Nanobody design against an actinomycete helix-turn-helix protein

An arginine at the end of a helix is the landmark of this site, offering a binder both a long side chain to pack against and an exposed backbone for hydrogen bonding. It belongs to a helix-turn-helix domain-containing protein from Actinomycetes, and the binder is a 124-residue nanobody. All structures here are computed, and each change in binding reflects how a model rates the variant's predicted interface, with nothing measured.

Target sequence: MPADDHRVITRLEALLDERGMTLAALADATGVTVVNLSVLKNNRAKAIRFSTLTAICDALACEPGDVLVLG

Starting nanobody: QVQLQESGGGLVQAGDSLRLSCAASGRTFSIGIMGWFRQAPGKEREFVAGINLLLSTTHYADFVKGRFTISRDNVKNTVYLQMNSLKPEDTAVYYCAAIARRPPGSGGGYDDYWGQGTQVTVSS

Structure prediction before any mutation:
Amino acid sequence: MPADDHRVITRLEALLDERGMTLAALADATGVTVVNLSVLKNNRAKAIRFSTLTAICDALACEPGDVLVLG
Amino acid sequence: QVQLQESGGGLVQAGDSLRLSCAASGRTFSIGIMGWFRQAPGKEREFVAGINLLLSTTHYADFVKGRFTISRDNVKNTVYLQMNSLKPEDTAVYYCAAIARRPPGSGGGYDDYWGQGTQVTVSS
Repeated sequence: MPADDHRVITRLEALLDERGMTLAALADATGVTVVNLSVLKNNRAKAIRFSTLTAICDALACEPGDVLVLG
Repeated sequence: QVQLQESGGGLVQAGDSLRLSCAASGRTFSIGIMGWFRQAPGKEREFVAGINLLLSTTHYADFVKGRFTISRDNVKNTVYLQMNSLKPEDTAVYYCAAIARRPPGSGGGYDDYWGQGTQVTVSS
């Protein structure tokens, strides 16, 4: 699939700001690497595992629909 | 619904310590995150410290630099902010905040709850 065939973007940066969390803090809370979270935050990810999405939502006290939106 | 009540603010001298308390009531089992924010006169409200009640993890703003510690007492539904080595620039109104899941049947999601704030004044 071409890189531009989807419109999913994340609100991860906004959620981190609202919760006062850094990427490093989120990495510590989720067990996901800072590099992988940075890729997600900057909308460069092509996919996200449901287990990763769950960990992020638990750490940020939010729903999957708060994290992922259509651009 | 969740209600938050701060206490423990006051006037202290630079170098002193103070412990703030935030007692939660109502649907406390629905709280996912509790934390502290502060607002000095003429400045925007800024994050200080947070605790995730599900994961038992804590996180702090960079300016804290190990001087403040957030902790909890689950029996009392209370979160504490231990503030050590206080500086005049820590002078602010400190607000407790909570993020809690909505009741079942309300469409899901989370809501923010805020206390009324407690004044901390650090004299030089």

Residues are numbered sequentially along each chain, without an antibody numbering scheme. That arginine is the target's Arg19. In the starting model, the nanobody's framework Phe47 rests against it and Gly20, while His59 of CDR2 hydrogen bonds to its backbone. Ile99 of CDR3 bridges from Arg19 to the target's Ala61, part of a second stretch running from Asp58 to Glu63 that all three CDRs reach. Every swap below is in the nanobody, and each variant is built on and compared with the incumbent, the best design so far.

Variant 1 is L55I+Y110S. Leu55 in CDR2 packs against the target's Ala59, and Tyr110 in CDR3 lies across its Ala61, Cys62 and Glu63. Predicted binding is much weaker, and the model finds no reliable docking arrangement. Serine gives up the broad aromatic surface, while isoleucine branches closer to the backbone than leucine and may fit differently. Either could be responsible.

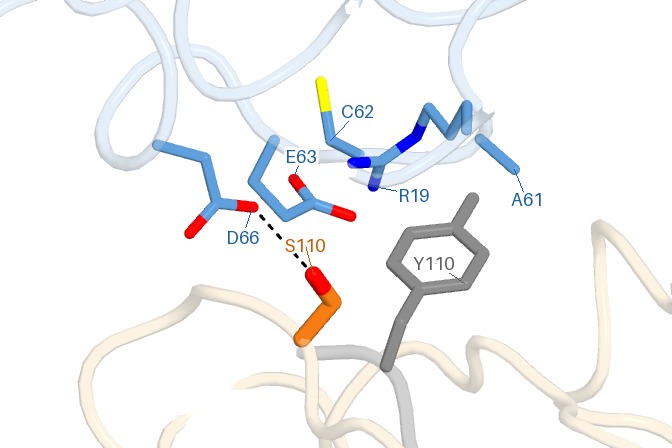
Y110S near the target's Ala61, Cys62 and Glu63, with the old side chain in gray, the new one in orange and target residues in blue. In every panel, a dashed line is a polar contact in that particular model; only those that persist from model to model count as bonds in the text.

Variant 2 combines I33S+N52I. Ile33 in CDR1 sits against the target's Leu60 and Ala61, and Asn52 in CDR2 hydrogen bonds to the backbone of its Asp58 and Ala59. The pair underperforms badly in silico, leaving the nanobody without a convincing placement. The likely problem is mismatched chemistry at both positions: a small polar group faces a nonpolar patch, and a hydrocarbon faces backbone groups that need a hydrogen-bond partner.

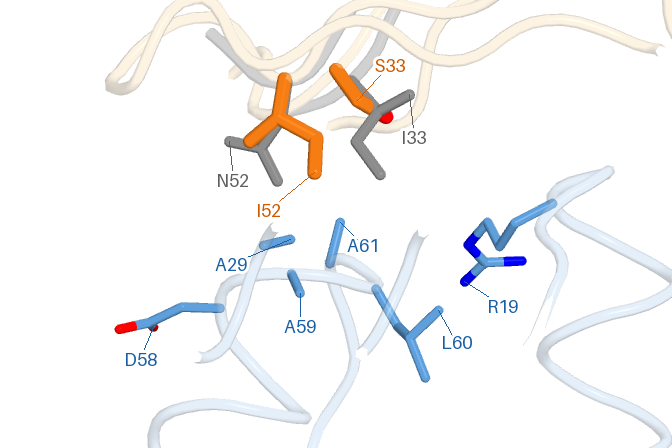
I33S+N52I laid onto the earlier design's pose, near the target's Asp58, Ala59, Leu60 and Ala61.

Variant 3, S106E+G108P, alters two CDR3 residues that have no consistent contact with the target. It is predicted to stabilize the complex and becomes the incumbent. Neither new side chain settles on the target in this model, but the nanobody's Arg101 gains a salt bridge to the target's Glu63. The swaps may shift the flexible loop so that this arginine reaches its acidic partner, though their separate effects are unknown.

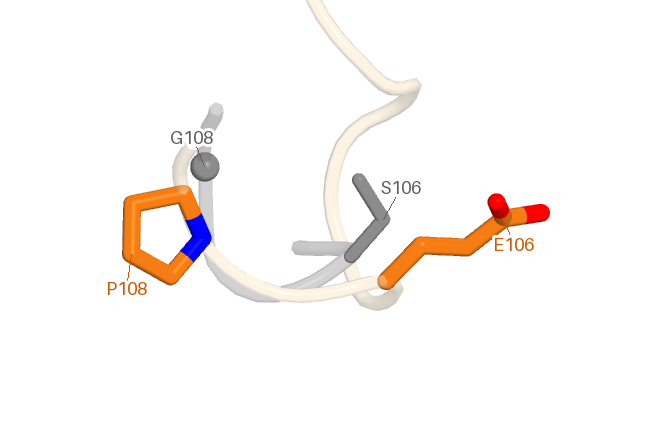
S106E+G108P, with no target residue close enough to be drawn.

Variant 4 puts two tyrosines into CDR2 with L55Y+H59Y. In the incumbent, Leu55 contacts the target's Asp58 and Ala59, while His59 bonds to the Arg19 backbone and leans on Met21. The change is predicted to destabilize the complex severely, and no trustworthy pose emerges. Tyrosine may be too bulky for either position, and its hydroxyl sits farther out than the ring nitrogens with which histidine forms hydrogen bonds.

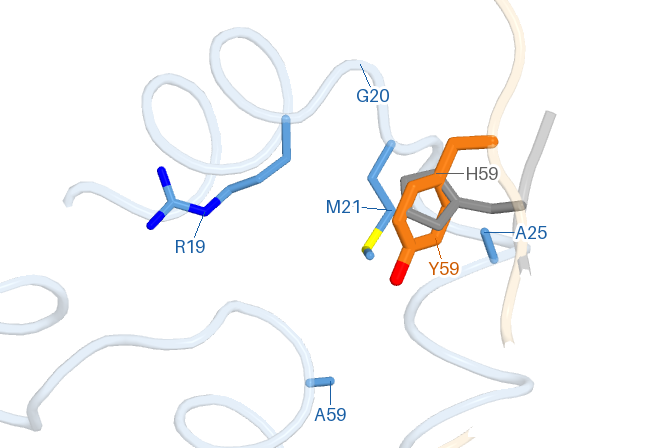
H59Y beside the target's Arg19, Gly20 and Met21.

Variant 5 is L55Y+G109M, pairing the same replacement of Leu55 with a swap at a CDR3 glycine that only grazes the target's Glu63. Predicted binding is far weaker, again with no dependable placement. Since His59 is intact here, suspicion falls on the shared tyrosine at position 55. Methionine could also hinder the loop by adding bulk where there was no side chain.

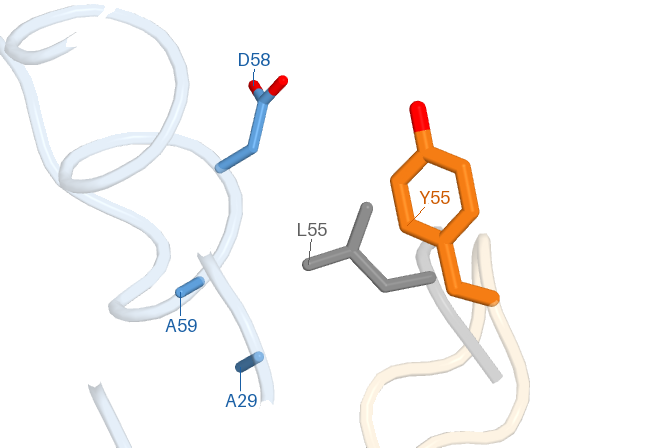
L55Y laid onto the earlier design's pose, near the target's Ala29, Asp58 and Ala59.

Variant 6, G105S+D112K, changes two CDR3 residues that make no lasting target contact. It outperforms the incumbent in silico, and both swaps are carried forward. Ser105 stays clear of the target, while Lys112 hydrogen bonds to the backbone of the target's Glu18. Replacing a negative charge with a positive one near an acidic residue plausibly helps, but the serine may also contribute through loop shape.

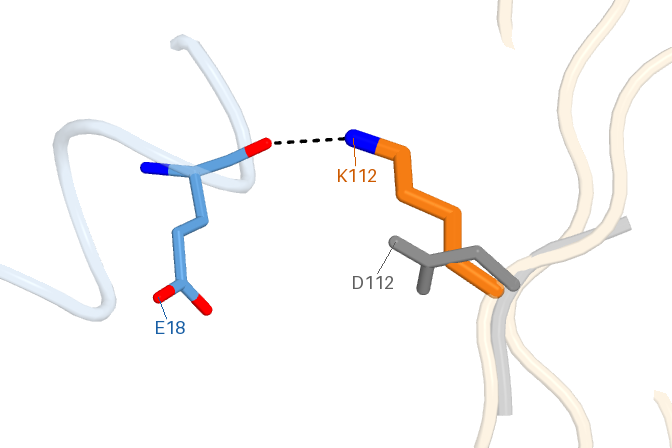
D112K beside the target's Glu18.

Variant 7 introduces charges through L54D+Y110K. Leu54 in CDR2 rests on the target's Asp58, and Tyr110 still covers Ala61 through Glu63. Predicted binding is weaker, with neither replacement holding on to the target. The nanobody's Arg101 gains a salt bridge to Asp58 and contact with Ala61, and Ile33 reaches Arg19. However, Ile99 leaves Ala61, and Pro108 loses a contact it has with Glu63 in the incumbent. Aspartate is probably repelled by Asp58, and lysine is a poor substitute for a flat ring.

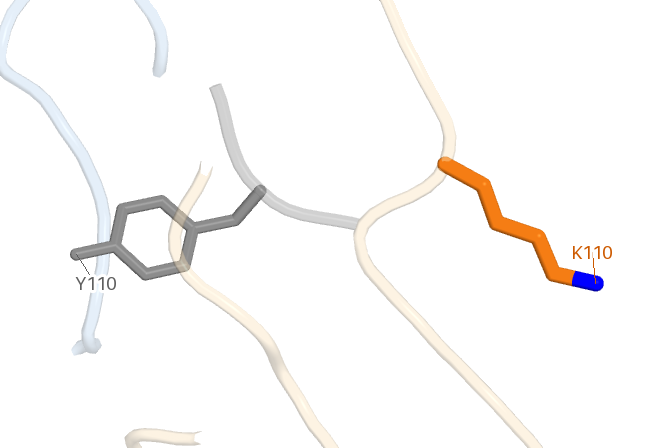
Y110K with the old binder laid onto the new pose, where no target residue is close enough to be drawn.

Variant 8 is I33V+Y110M, which keeps hydrophobic side chains in place of the isoleucine on the target's Leu60 and Ala61 and the tyrosine on Ala61 through Glu63. It underperforms by a wide margin in silico. Val33 now packs against Arg19, and Met110 merely brushes Arg19, Ala61 and Asp66. The nanobody's Ile99 moves from Ala61 to Glu18, and Arg101 packs on Glu63 as Pro108 loses it. With so much coverage of Ala61 gone, size and shape appear to matter as well as hydrophobicity.

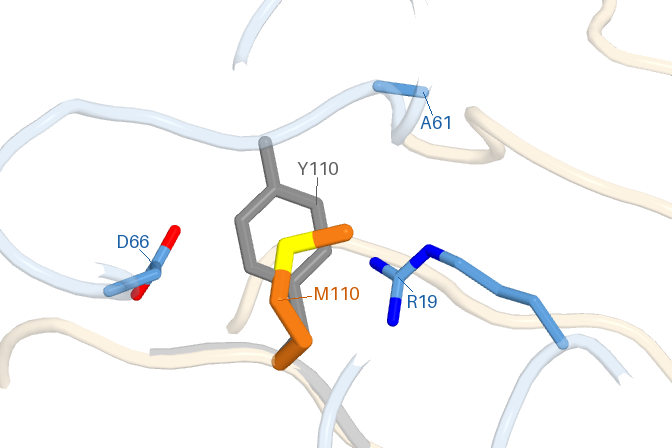
Y110M near the target's Arg19, Ala61 and Asp66, with the old binder laid onto the new pose.

Variant 9, G32R+L55E, replaces a CDR1 glycine that lightly touches the target's Ala61 and the leucine against Asp58 and Ala59. The model predicts strong destabilization and cannot dock the nanobody with confidence. Arginine may crowd the approach to Ala61, and glutamate brings a negative charge close to Asp58. Because isoleucine and tyrosine at position 55 also accompany a lost pose, a close fit to leucine is a more general explanation than charge alone.

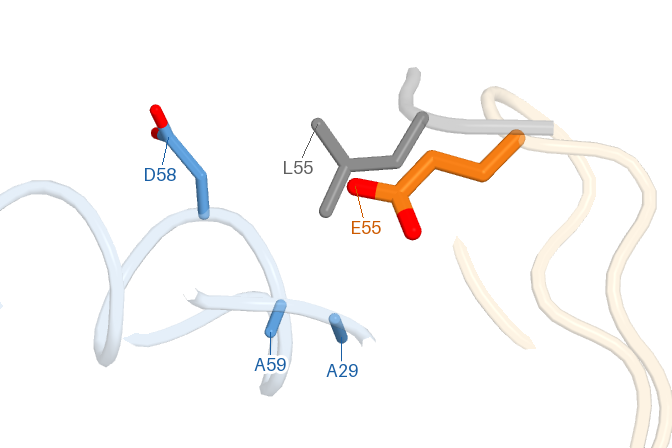
L55E near the target's Ala29, Asp58 and Ala59.

Variant 10 applies I33N+Y110V to the two residues that meet the target's Ala61 from CDR1 and CDR3. Predicted binding becomes much weaker. Asn33 makes only glancing contact with Ala61, and Val110 retains just Cys62. The nanobody's Ile99 also slips off Ala61, and Pro108 off Glu63. A polar amide and a short branched side chain apparently leave this loop poorly covered.

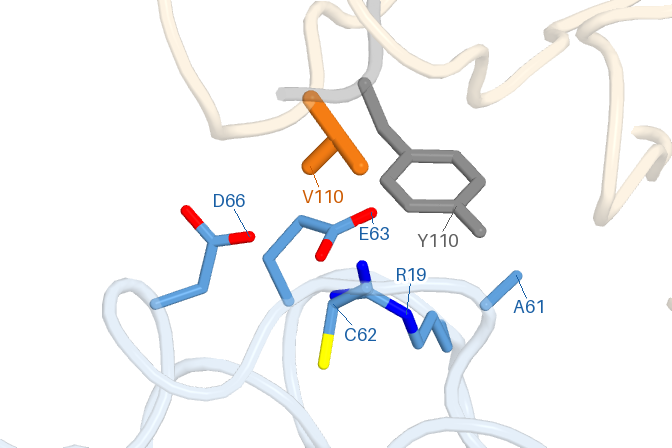
Y110V near the target's Ala61, Cys62 and Glu63.

Variant 11 is H59R+K112H. His59 bonds to the target's Arg19 backbone and packs on Met21, while Lys112 bonds to the Glu18 backbone. The variant underperforms heavily in silico, although both replacements engage the target. Arg59 keeps the histidine's contacts and adds a bond to the Gly20 backbone, and His112 packs against and bonds to Glu18. The nanobody's Tyr110 moves from Ala61 and Glu63 toward Leu15 and Glu18, and Phe47 loses Arg19. That last loss may matter, but the contacts do not readily explain so large a decline.

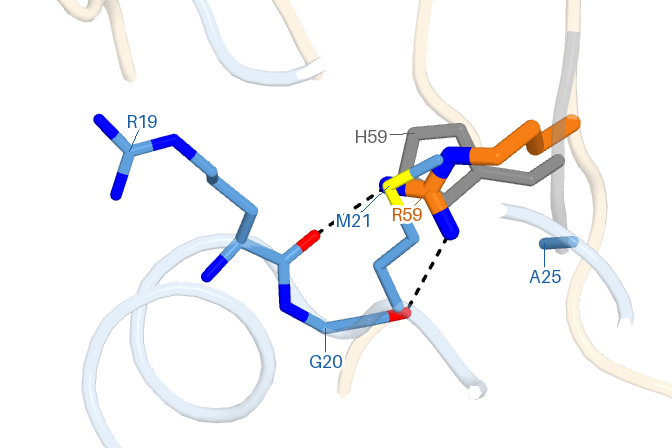
H59R beside the target's Arg19, Gly20 and Met21.

Variant 12, T57L+Y110I, changes a CDR2 threonine that just reaches the target's Ala29 and the tyrosine on Ala61 through Glu63. It is predicted to destabilize the complex. Leu57 does pack against Ala29, the nanobody's Ile33 gains Arg19, and Arg101 bonds to the Cys62 backbone. Yet Ile110 touches only Cys62, while Ile99 loses Ala61 and Pro108 loses Glu63. The added contacts seem insufficient to offset the missing ring.

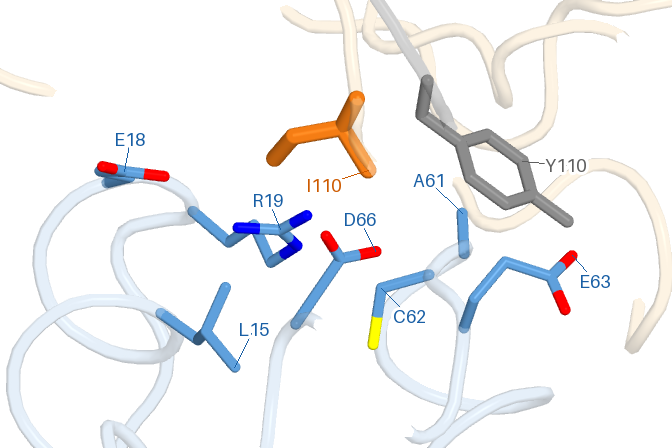
Y110I near the target's Ala61, Cys62 and Glu63.

Variant 13 is F29S+P108G. Phe29 in CDR1 has no regular target contact, and Pro108, which packs on the target's Glu63, returns to its original glycine. Predicted binding is stronger, making this the new incumbent. Ser29 remains off the target and Gly108 only skims Glu63, but the surrounding interface rearranges. The nanobody's Arg101 adds a salt bridge to Asp58 and packs on Ala61, and Ile33 gains Arg19. Tyr110 leaves Ala61 through Glu63 to lie against Leu15, Arg19 and Asp66 and hydrogen bond to Glu18. Restored flexibility may let the arginine and tyrosine occupy separate patches, although neither swap is tested alone.

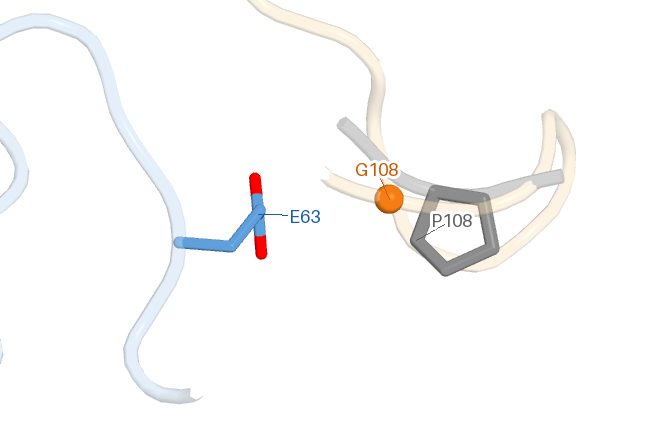
P108G beside the target's Glu63.

Variant 14 is R101V+Y110L. Arg101 now forms salt bridges with the target's Asp58 and Glu63, packs on Ala61 and Cys62, and bonds to the Cys62 backbone. Tyr110 occupies its new patch around Leu15, Glu18, Arg19 and Asp66. The swaps are predicted to destabilize the complex greatly, and no credible pose remains. Neither aliphatic replacement can form a salt bridge or side-chain hydrogen bond, so CDR3 probably loses its hold on both patches.

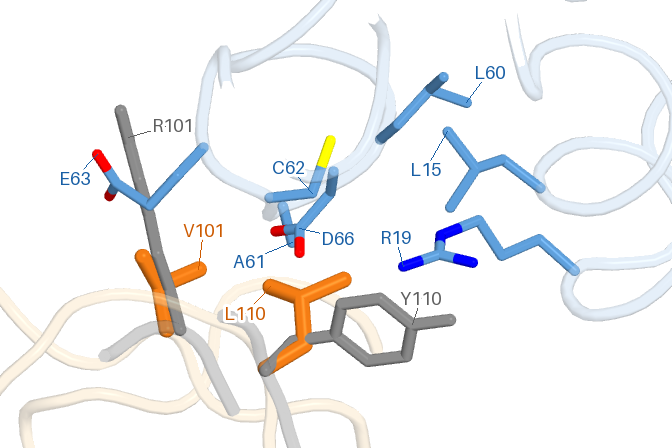
R101V+Y110L laid onto the earlier design's pose, near the target's Leu15, Arg19, Ala61, Cys62, Glu63 and Asp66.

Variant 15, R101N+Y110W, places a neutral amide at the salt-bridging position and a larger ring at the position facing the target's Leu15 and Arg19. Predicted binding is far weaker. Asn101 scarcely reaches Glu63, while Trp110 lies over Ala61 through Glu63 and hydrogen bonds to Glu63. The nanobody's Leu55 regains Asp58 and Lys112 regains the Glu18 backbone, but Ile33 loses Arg19. The lost salt bridges are a likely cost, so this result says little about tryptophan alone.

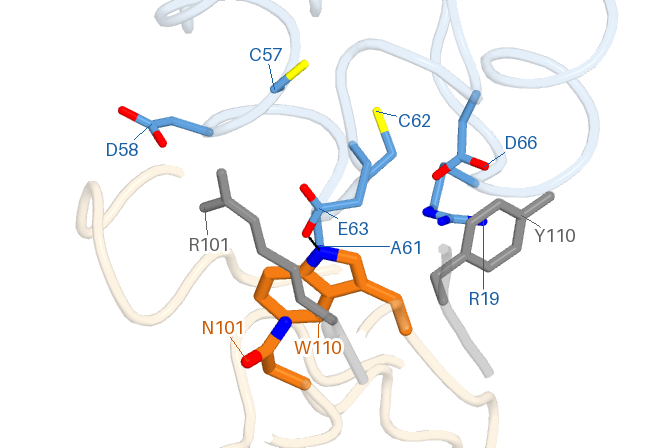
R101N+Y110W near the target's Asp58, Ala61, Cys62 and Glu63.

Variant 16 is P103E+Y110T. Pro103 in CDR3 has no stable target contact, whereas Tyr110 engages Leu15, Glu18, Arg19 and Asp66. The variant underperforms in silico. Glu103 finds no steady partner, and Thr110 contacts only Cys62. Leu55 and Lys112 recover the same contacts as in the previous variant, but Arg101 loses its salt bridge to Asp58. Threonine is probably too short to stand in for tyrosine, and removing the proline may also reshape the loop.

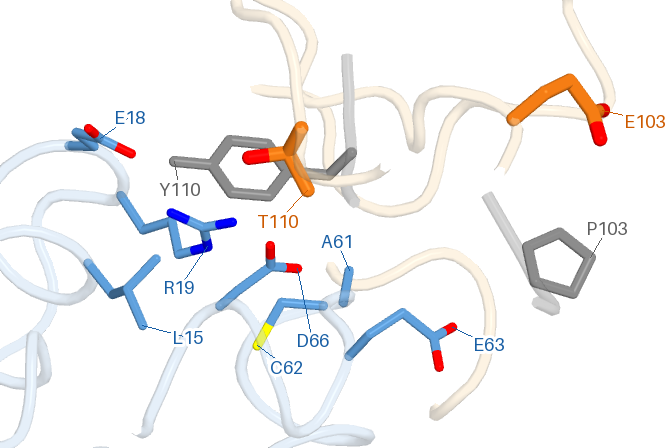
P103E+Y110T near the target's Leu15, Glu18, Arg19, Cys62 and Asp66.

The best design overall is variant 13, which carries F29S+G105S+S106E+D112K relative to the start. Its predicted binding is far stronger than that of the starting nanobody, and its interface is modelled with confidence. None of the four changed residues is among its main contacts, which suggests that they act indirectly, through loop conformation or overall charge.

Final nanobody: QVQLQESGGGLVQAGDSLRLSCAASGRTSSIGIMGWFRQAPGKEREFVAGINLLLSTTHYADFVKGRFTISRDNVKNTVYLQMNSLKPEDTAVYYCAAIARRPPSEGGGYDKYWGQGTQVTVSS

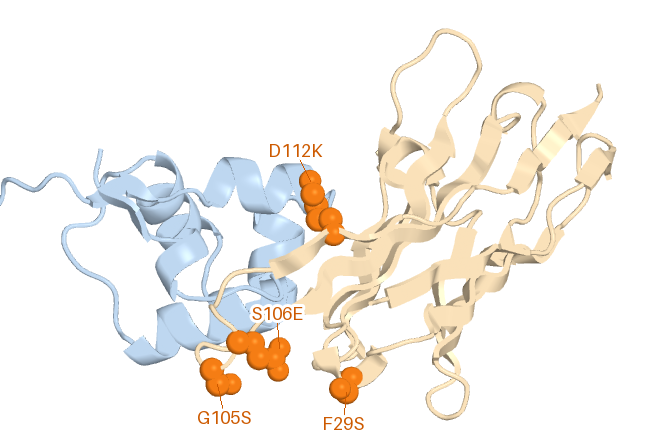
The final complex, with the target in pale blue, the nanobody in pale orange and the side chains that differ from the start as orange spheres.

For this target, the predictions favor a binder that holds both the Arg19 region and the stretch from Asp58 to Glu63. On the nanobody, that means a long, positively charged arginine at 101 to span the target's Asp58 and Glu63, and a tyrosine at 110 to pack near Leu15 and Arg19 while bonding to Glu18. Asn52 and His59 supply polar groups for the target's exposed backbone. Ile33 covers Leu60 and Ala61, and Leu54 and Leu55 fit against Asp58 and Ala59. Phe47 and Ile99 provide nonpolar packing on Arg19, though neither is tested by a swap.

The predictions disfavor smaller or polar residues at 33, acidic residues facing Asp58, neutral residues at 101, and every replacement tried at 52, 55, 59 and 110. Because all swaps come in pairs, these preferences are inferences, best supported where they recur, as at Leu55 and Tyr110. The modelled gains come from leaving the main contact residues intact and varying peripheral loop positions, especially in CDR3.